# Mutational analysis of a minibinder against YlqD

The target was the YlqD protein from Bacillota.

Target sequence: MLIARTVTVKSRVTPNLRAQLGAETQKAIRDIDQEISRIEADLEARRTAGKSEEAVRLEKEKRELSSRREALVARLRDITRLKDGEEITRGQIQGFYDLKVGDMWPEVQACEIVLEEGRVVAIREGRAVSVLAQPAPAGTSGSGTEH

Starting binder sequence: DPEWRTITLSEFFDFLDDRNLPPFAAADPYGGEAAEAFGLDDDDPVVFRAPTPDEYVYHVLLDDDRVRVRVEPRDQ

Backbone model:
């Protein structure tokens, strides 16, 4: 029986990935800072004109942007602490699995792909990952679930 | 003798732009041993180095929206 299952997408951290993630986060912080500056100028104008309801709405918007900024700064800090070779979750996709009588349900649900510089470098499934963890002696472990 | 100074993250972004340096995270990590040599005592700080024609720019992001920056001349 063909079923859909969630496949977790992970990336292996490299210097290039760290640089990419950091640059994207820096740009997001800069864009928020520019928007906050525009709101602050509008707030001053609205307060001088006595438009208190508009000023309250702008203050709420500024607080929301400031909260997002704090989250982005925390993300930037986390990115700077990533170690090369560490795996980070990037998202999830749908995959298909041919479910059979006798399958172990936790192993059906355990599926990951690992990317490195855009290349699939590992595919991991529950039991198959566990069974294949001990490859023949090539000096490196490259024997996840194979193609 | 170069010394560390602490500036805000926004000031550091402006510093990068003023010097035509790449974005913060385009710099290469210098390594954990450099963090110890610079007297950084965070649990796992990563010191970044951005070379320019004349200088090395070292920086590390702190916990409170601040950046420690050190600029050293390059040996030419």

All structures were computer models, and the effects on binding were predicted from them rather than measured.

## 1. S10T, L16E and L62V

The first candidate combined S10T, L16E and L62V, which greatly weakened predicted binding relative to the starting design, the initial incumbent. Binder Ser10 and Leu16, both helical, had only grazed the target, while Leu62, in a strand, had made a backbone hydrogen bond to target Arg77. No reliable pose emerged, leaving the loss unexplained.

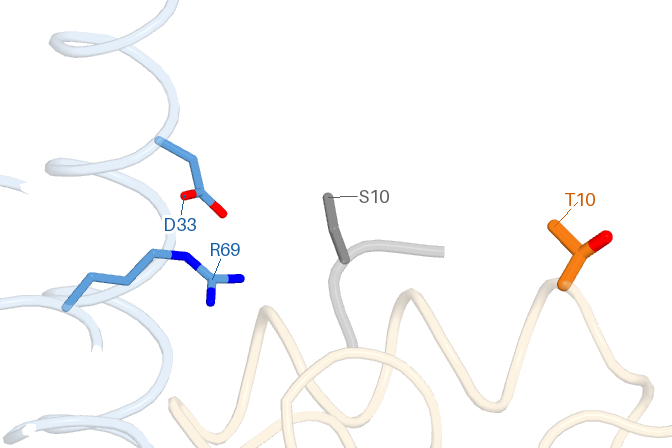
S10T overlaid on the incumbent's pose near target Asp33 and Arg69, with the old side chain gray, the new one orange and target residues blue. Throughout, dashed lines are the polar contacts of just the one model drawn; the description keeps to bonds found in a majority of the models.

## 2. L16S, A25Y and F48S

The predicted effect of L16S, A25Y and F48S, judged against the incumbent, was a large reduction in binding. Binder Leu16 and Ala25 had been marginal contacts, but Phe48 had packed from its strand against target Thr80. Serine offers little nonpolar surface to replace that ring, although the uncertain pose left this explanation untested.

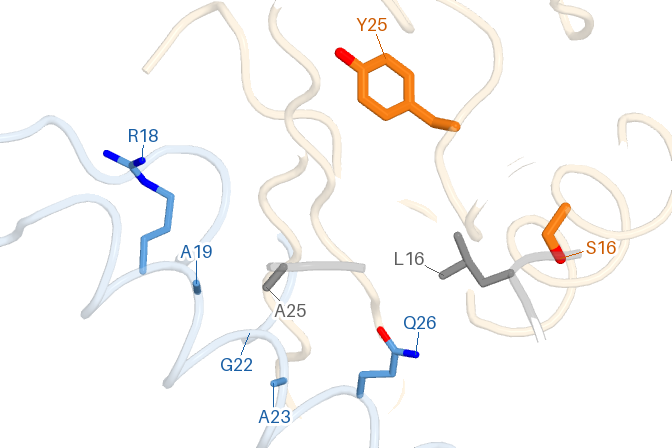
A25Y and L16S overlaid on the incumbent's pose near target Arg18, Ala19, Gly22, Ala23 and Gln26.

## 3. F13N, F24M and D65T

All told, the F13N, F24M and D65T candidate was expected to bind far more weakly. Binder Phe13 had rested on target Gln26, Ile29 and Arg30, Phe24 on target Leu76 and Thr80, and Asp65 had paired with target Arg69. Removing aromatic surface and a charge together may have undermined the interface, for which no dependable model was obtained.

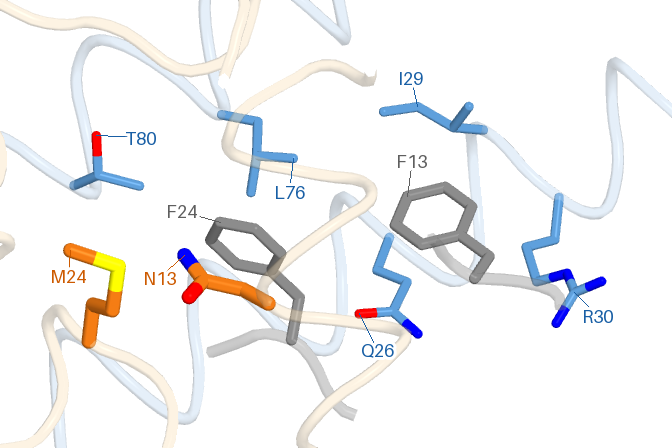
F13N and F24M overlaid on the incumbent's pose near target Gln26, Ile29, Arg30, Leu76 and Thr80.

## 4. V46N, F48T and D63W

V46N, F48T and D63W together sharply worsened predicted binding. Binder Val46 had been peripheral, but Asp63 had formed salt bridges with target Arg77 and Arg81, which tryptophan cannot do. Threonine also removed the ring beside target Thr80. The pose was unresolved, so neither explanation could be confirmed.

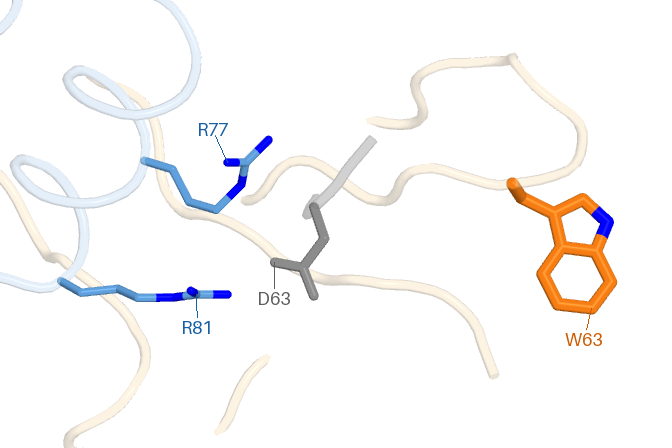
D63W overlaid on the incumbent's pose near target Arg77 and Arg81.

## 5. D17E, D42W and L62Q

The computed effect of D17E, D42W and L62Q was a steep decline in binding. Binder Asp17 had paired with target Arg30, and loop residue Asp42 with target Arg81. Tryptophan removed the latter charge, while glutamine made the strand contacting target Arg77 more polar. No convincing complex was available to separate these effects.

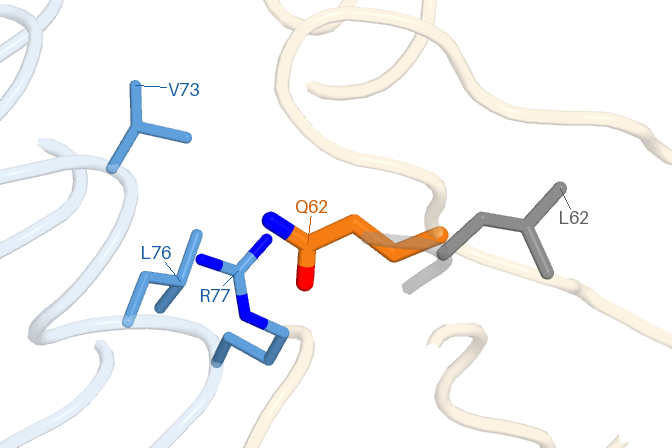
L62Q near target Val73, Leu76 and Arg77.

## 6. D14W, D17E and D44E

The candidate bearing D14W, D17E and D44E was predicted to bind much more weakly. Binder Asp14 and Asp17 had formed salt bridges to target Arg30, and Asp44 to target Lys83. Neutralizing one acid and lengthening the others might have disturbed these pairings, but the binder could not be placed reliably.

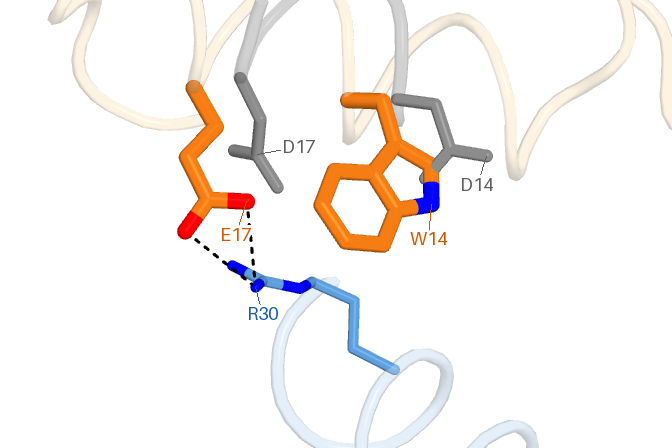
D17E and D14W near target Arg30.

## 7. P23V, F24W and P29Q

Introducing P23V, F24W and P29Q worsened predicted binding. Binder position 23 moved its packing from target Ala23 to Gln26, and position 29 traded target Arg18 for a hydrogen bond to the Thr80 backbone. Trp24 kept the phenylalanine's packing and reached target Gly22, but lost its backbone hydrogen bond to target Gln26. Binder Asp63 lost its own to target Arg77. Replacing rigid prolines may have unsettled the loop.

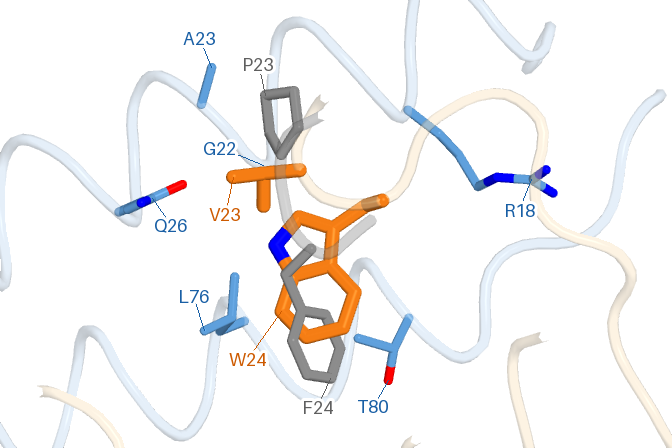
F24W and P23V near target Arg18, Gly22, Ala23, Gln26, Leu76 and Thr80, with the old binder overlaid on the new pose.

## 8. L9I, F24W and A25H

Against the incumbent, L9I, F24W and A25H reduced modelled binding. Binder Trp24 preserved the phenylalanine's contacts, and His25 remained marginal. Ile9 retained target Val73 but lost Leu76, perhaps because its β-branched shape fitted this nonpolar patch less well. Binder Asp63 again lost its backbone hydrogen bond to target Arg77.

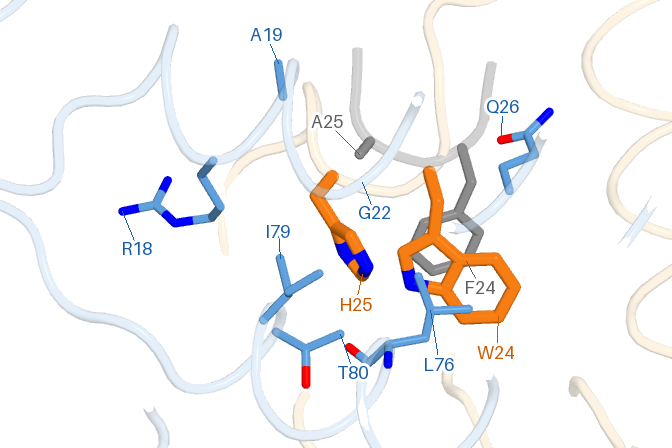
F24W and A25H near target Arg18, Ala19, Gly22, Gln26, Leu76, Ile79 and Thr80.

## 9. L16Y, F48L and D63M

With L16Y, F48L and D63M, the binder was expected to hold the target far more weakly. Tyrosine enlarged a marginal contact near target Gln26, leucine replaced the ring on target Thr80, and methionine removed the charge facing target Arg77 and Arg81. With no trustworthy pose, their contributions remained unknown.

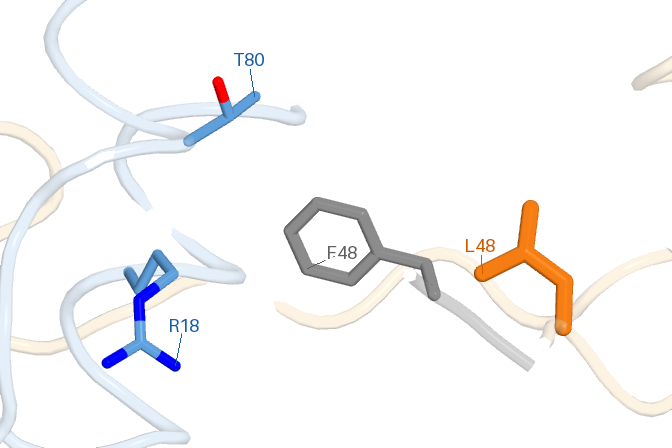
F48L overlaid on the incumbent's pose near target Arg18 and Thr80.

## 10. F24Y, P29Q and D65Y

F24Y, P29Q and D65Y greatly lowered predicted affinity. They added a hydroxyl to the ring on target Leu76 and Thr80, replaced the proline against target Arg18, and removed the acid paired with target Arg69. Any of these might have contributed, as the model settled on no clear arrangement.

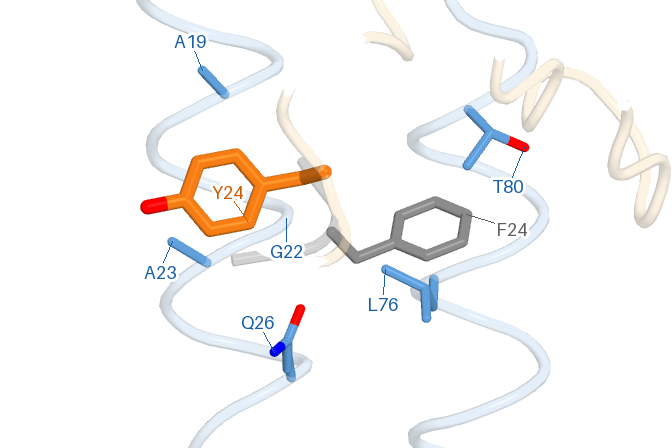
F24Y overlaid on the incumbent's pose near target Ala19, Gly22, Ala23, Gln26, Leu76 and Thr80.

## 11. L16E, F24L and F48Y

The predicted effect of L16E, F24L and F48Y was an improvement in binding, and this candidate became the incumbent. Where leucine had merely brushed target Gln26, binder Glu16 hydrogen-bonded to it and formed a salt bridge with target Arg30, although binder Asp14 lost its own. Tyr48 still packed on target Thr80 and added a hydrogen bond to its backbone, as a hydroxyl-bearing ring can. Leu24 kept the backbone bond to target Gln26 but gave up the phenylalanine's packing.

The new polar contacts plausibly outweighed these losses. L16E had also appeared in the first candidate, however, so it did not ensure a gain.

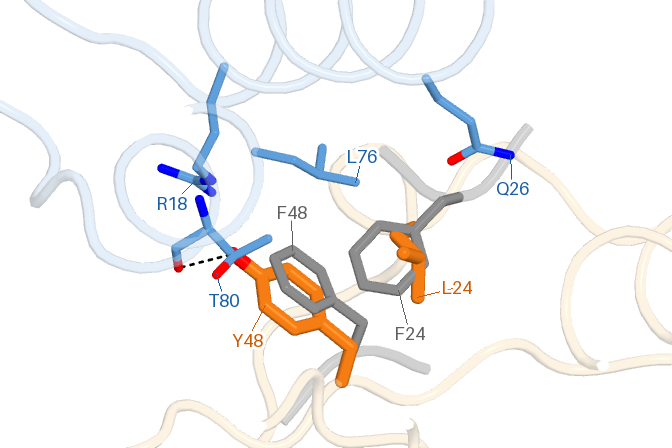
F24L and F48Y near target Arg18, Gln26, Leu76 and Thr80.

## 12. F13M, D17E and L24A

The F13M, D17E and L24A candidate was predicted to bind far more weakly than the new incumbent. Binder Met13 gained a backbone hydrogen bond to target Arg30 but no longer packed on target Ile29. Glu17 and Ala24 preserved their predecessors' contacts, and binder Asp14 regained its salt bridge to target Arg30. Reduced nonpolar bulk may have mattered more than these polar gains.

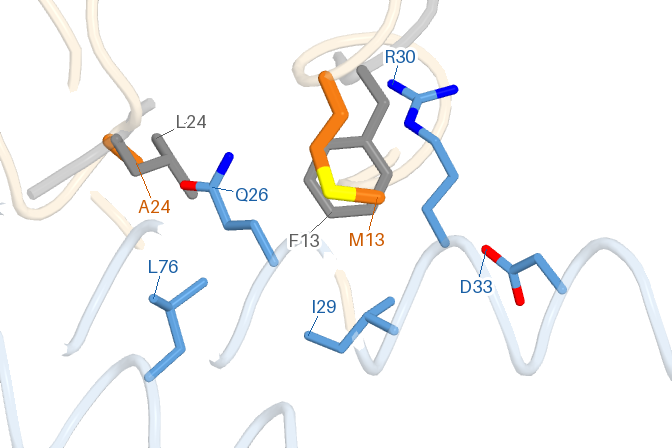
F13M and L24A near target Gln26, Ile29, Arg30, Asp33 and Leu76.

## 13. E16Q, D17S and Y48G

Combining E16Q, D17S and Y48G severely weakened computed binding. The mutations neutralized the acids paired with target Arg30 and deleted the side chain that had engaged target Thr80. Glycine also tends to destabilize strands. These were plausible causes, though no credible pose was found.

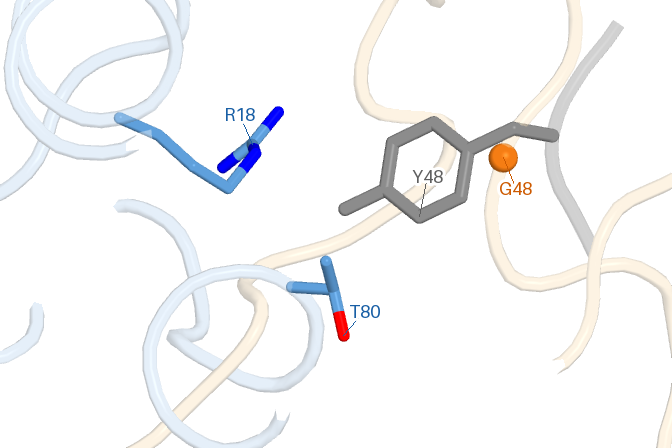
Y48G overlaid on the incumbent's pose near target Arg18 and Thr80.

## 14. E16Q, D17W and D44Q

The expected effect of E16Q, D17W and D44Q was a large loss of affinity. Binder Gln16 still hydrogen-bonded to target Gln26, but the salt bridges from positions 16 and 17 to target Arg30 disappeared, suggesting that charge mattered here. Trp17 found no stable contact, and position 44 stayed peripheral. Binder Leu24 gained packing on target Gln26, while binder Leu9 and Ser10 lost target Val73 and Arg69, respectively.

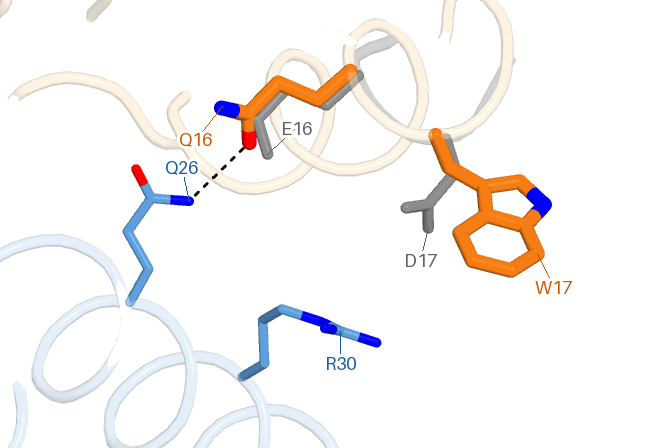
E16Q and D17W near target Gln26 and Arg30.

## 15. L9I, P29N and Y48A

Overall, the L9I, P29N and Y48A candidate bound far more weakly in the predictions. Binder Ile9 kept target Val73 but lost Ile29, and Ala48 made no steady contact, with Asn29 bonding to the target's Thr80 backbone instead. The pose shifted: binder Leu61 left target Leu76 and Arg77, and Asp63 lost its salt bridge to the latter. New contacts from binder Phe13, Ala25 and Leu62 apparently did not compensate.

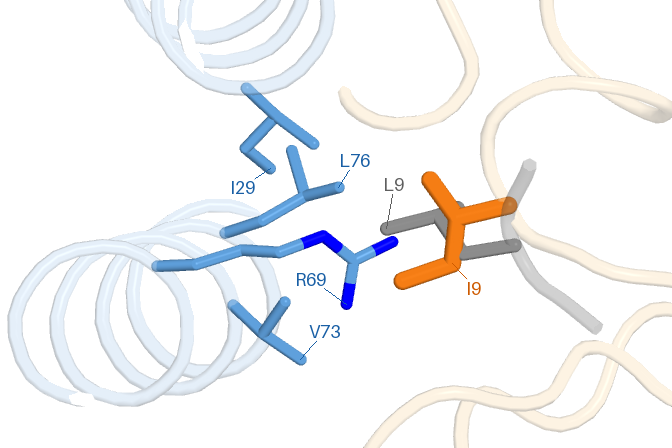
L9I near target Ile29, Arg69, Val73 and Leu76.

## 16. P45A, L62V and D63E

P45A, L62V and D63E improved predicted binding, and this candidate replaced the incumbent. Binder Val62 made a backbone hydrogen bond to target Arg77, which leucine had only grazed in the incumbent, and binder Asp64 added another. Glu63 lost the aspartate's salt bridge to that arginine. Ala45 remained marginal, but nearby Asp42 gained a salt bridge to target Arg81. Valine's preference for strands may have helped position the backbone, although L62V had also featured in the first candidate and was never tested alone.

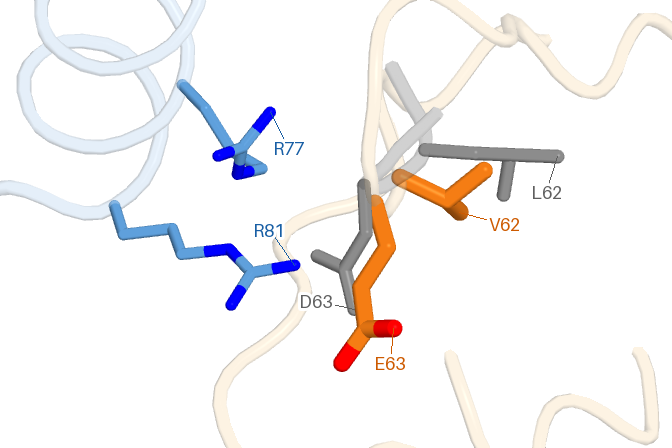
D63E and L62V near target Arg77 and Arg81.

## The final design and what the target favored

The best design carried L16E, F24L, P45A, F48Y, L62V and D63E. Its interface was modelled with confidence, and its predicted binding far exceeded that of the starting design.

Final binder sequence: DPEWRTITLSEFFDFEDDRNLPPLAAADPYGGEAAEAFGLDDDDAVVYRAPTPDEYVYHVLVEDDRVRVRVEPRDQ

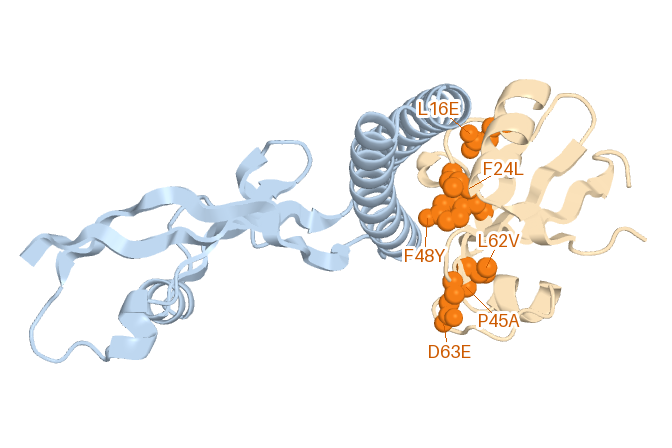
The final complex, with the target pale blue, the binder pale orange and side chains differing from the start as orange spheres.

Because mutations always came in groups, preferences at single positions remained inferences. The predictions favored nonpolar packing on the target's helices: binder Leu9 on target Ile29 and Val73, Phe13 on target Gln26, Ile29 and Arg30, and Leu24 and Leu61 on target Leu76. At binder position 48 they favored tyrosine, which packed on target Thr80 and, in the final model, hydrogen-bonded to its backbone and to target Arg18.

Around this packing, they favored acids facing arginines: binder Glu16 and Asp17 at target Arg30, Asp42 at target Arg81, and Asp65 at target Arg69. Binder Ser10 added hydrogen bonds to target Asp33 and Arg69, while backbone bonds linked binder position 24 to target Gln26, and positions 62 and 64 to target Arg77.

The predictions disfavored candidates that neutralized those acids, lengthened binder Asp17, replaced Phe13 or Pro29, or placed isoleucine at position 9, tryptophan at 24 or a nonaromatic residue at 48.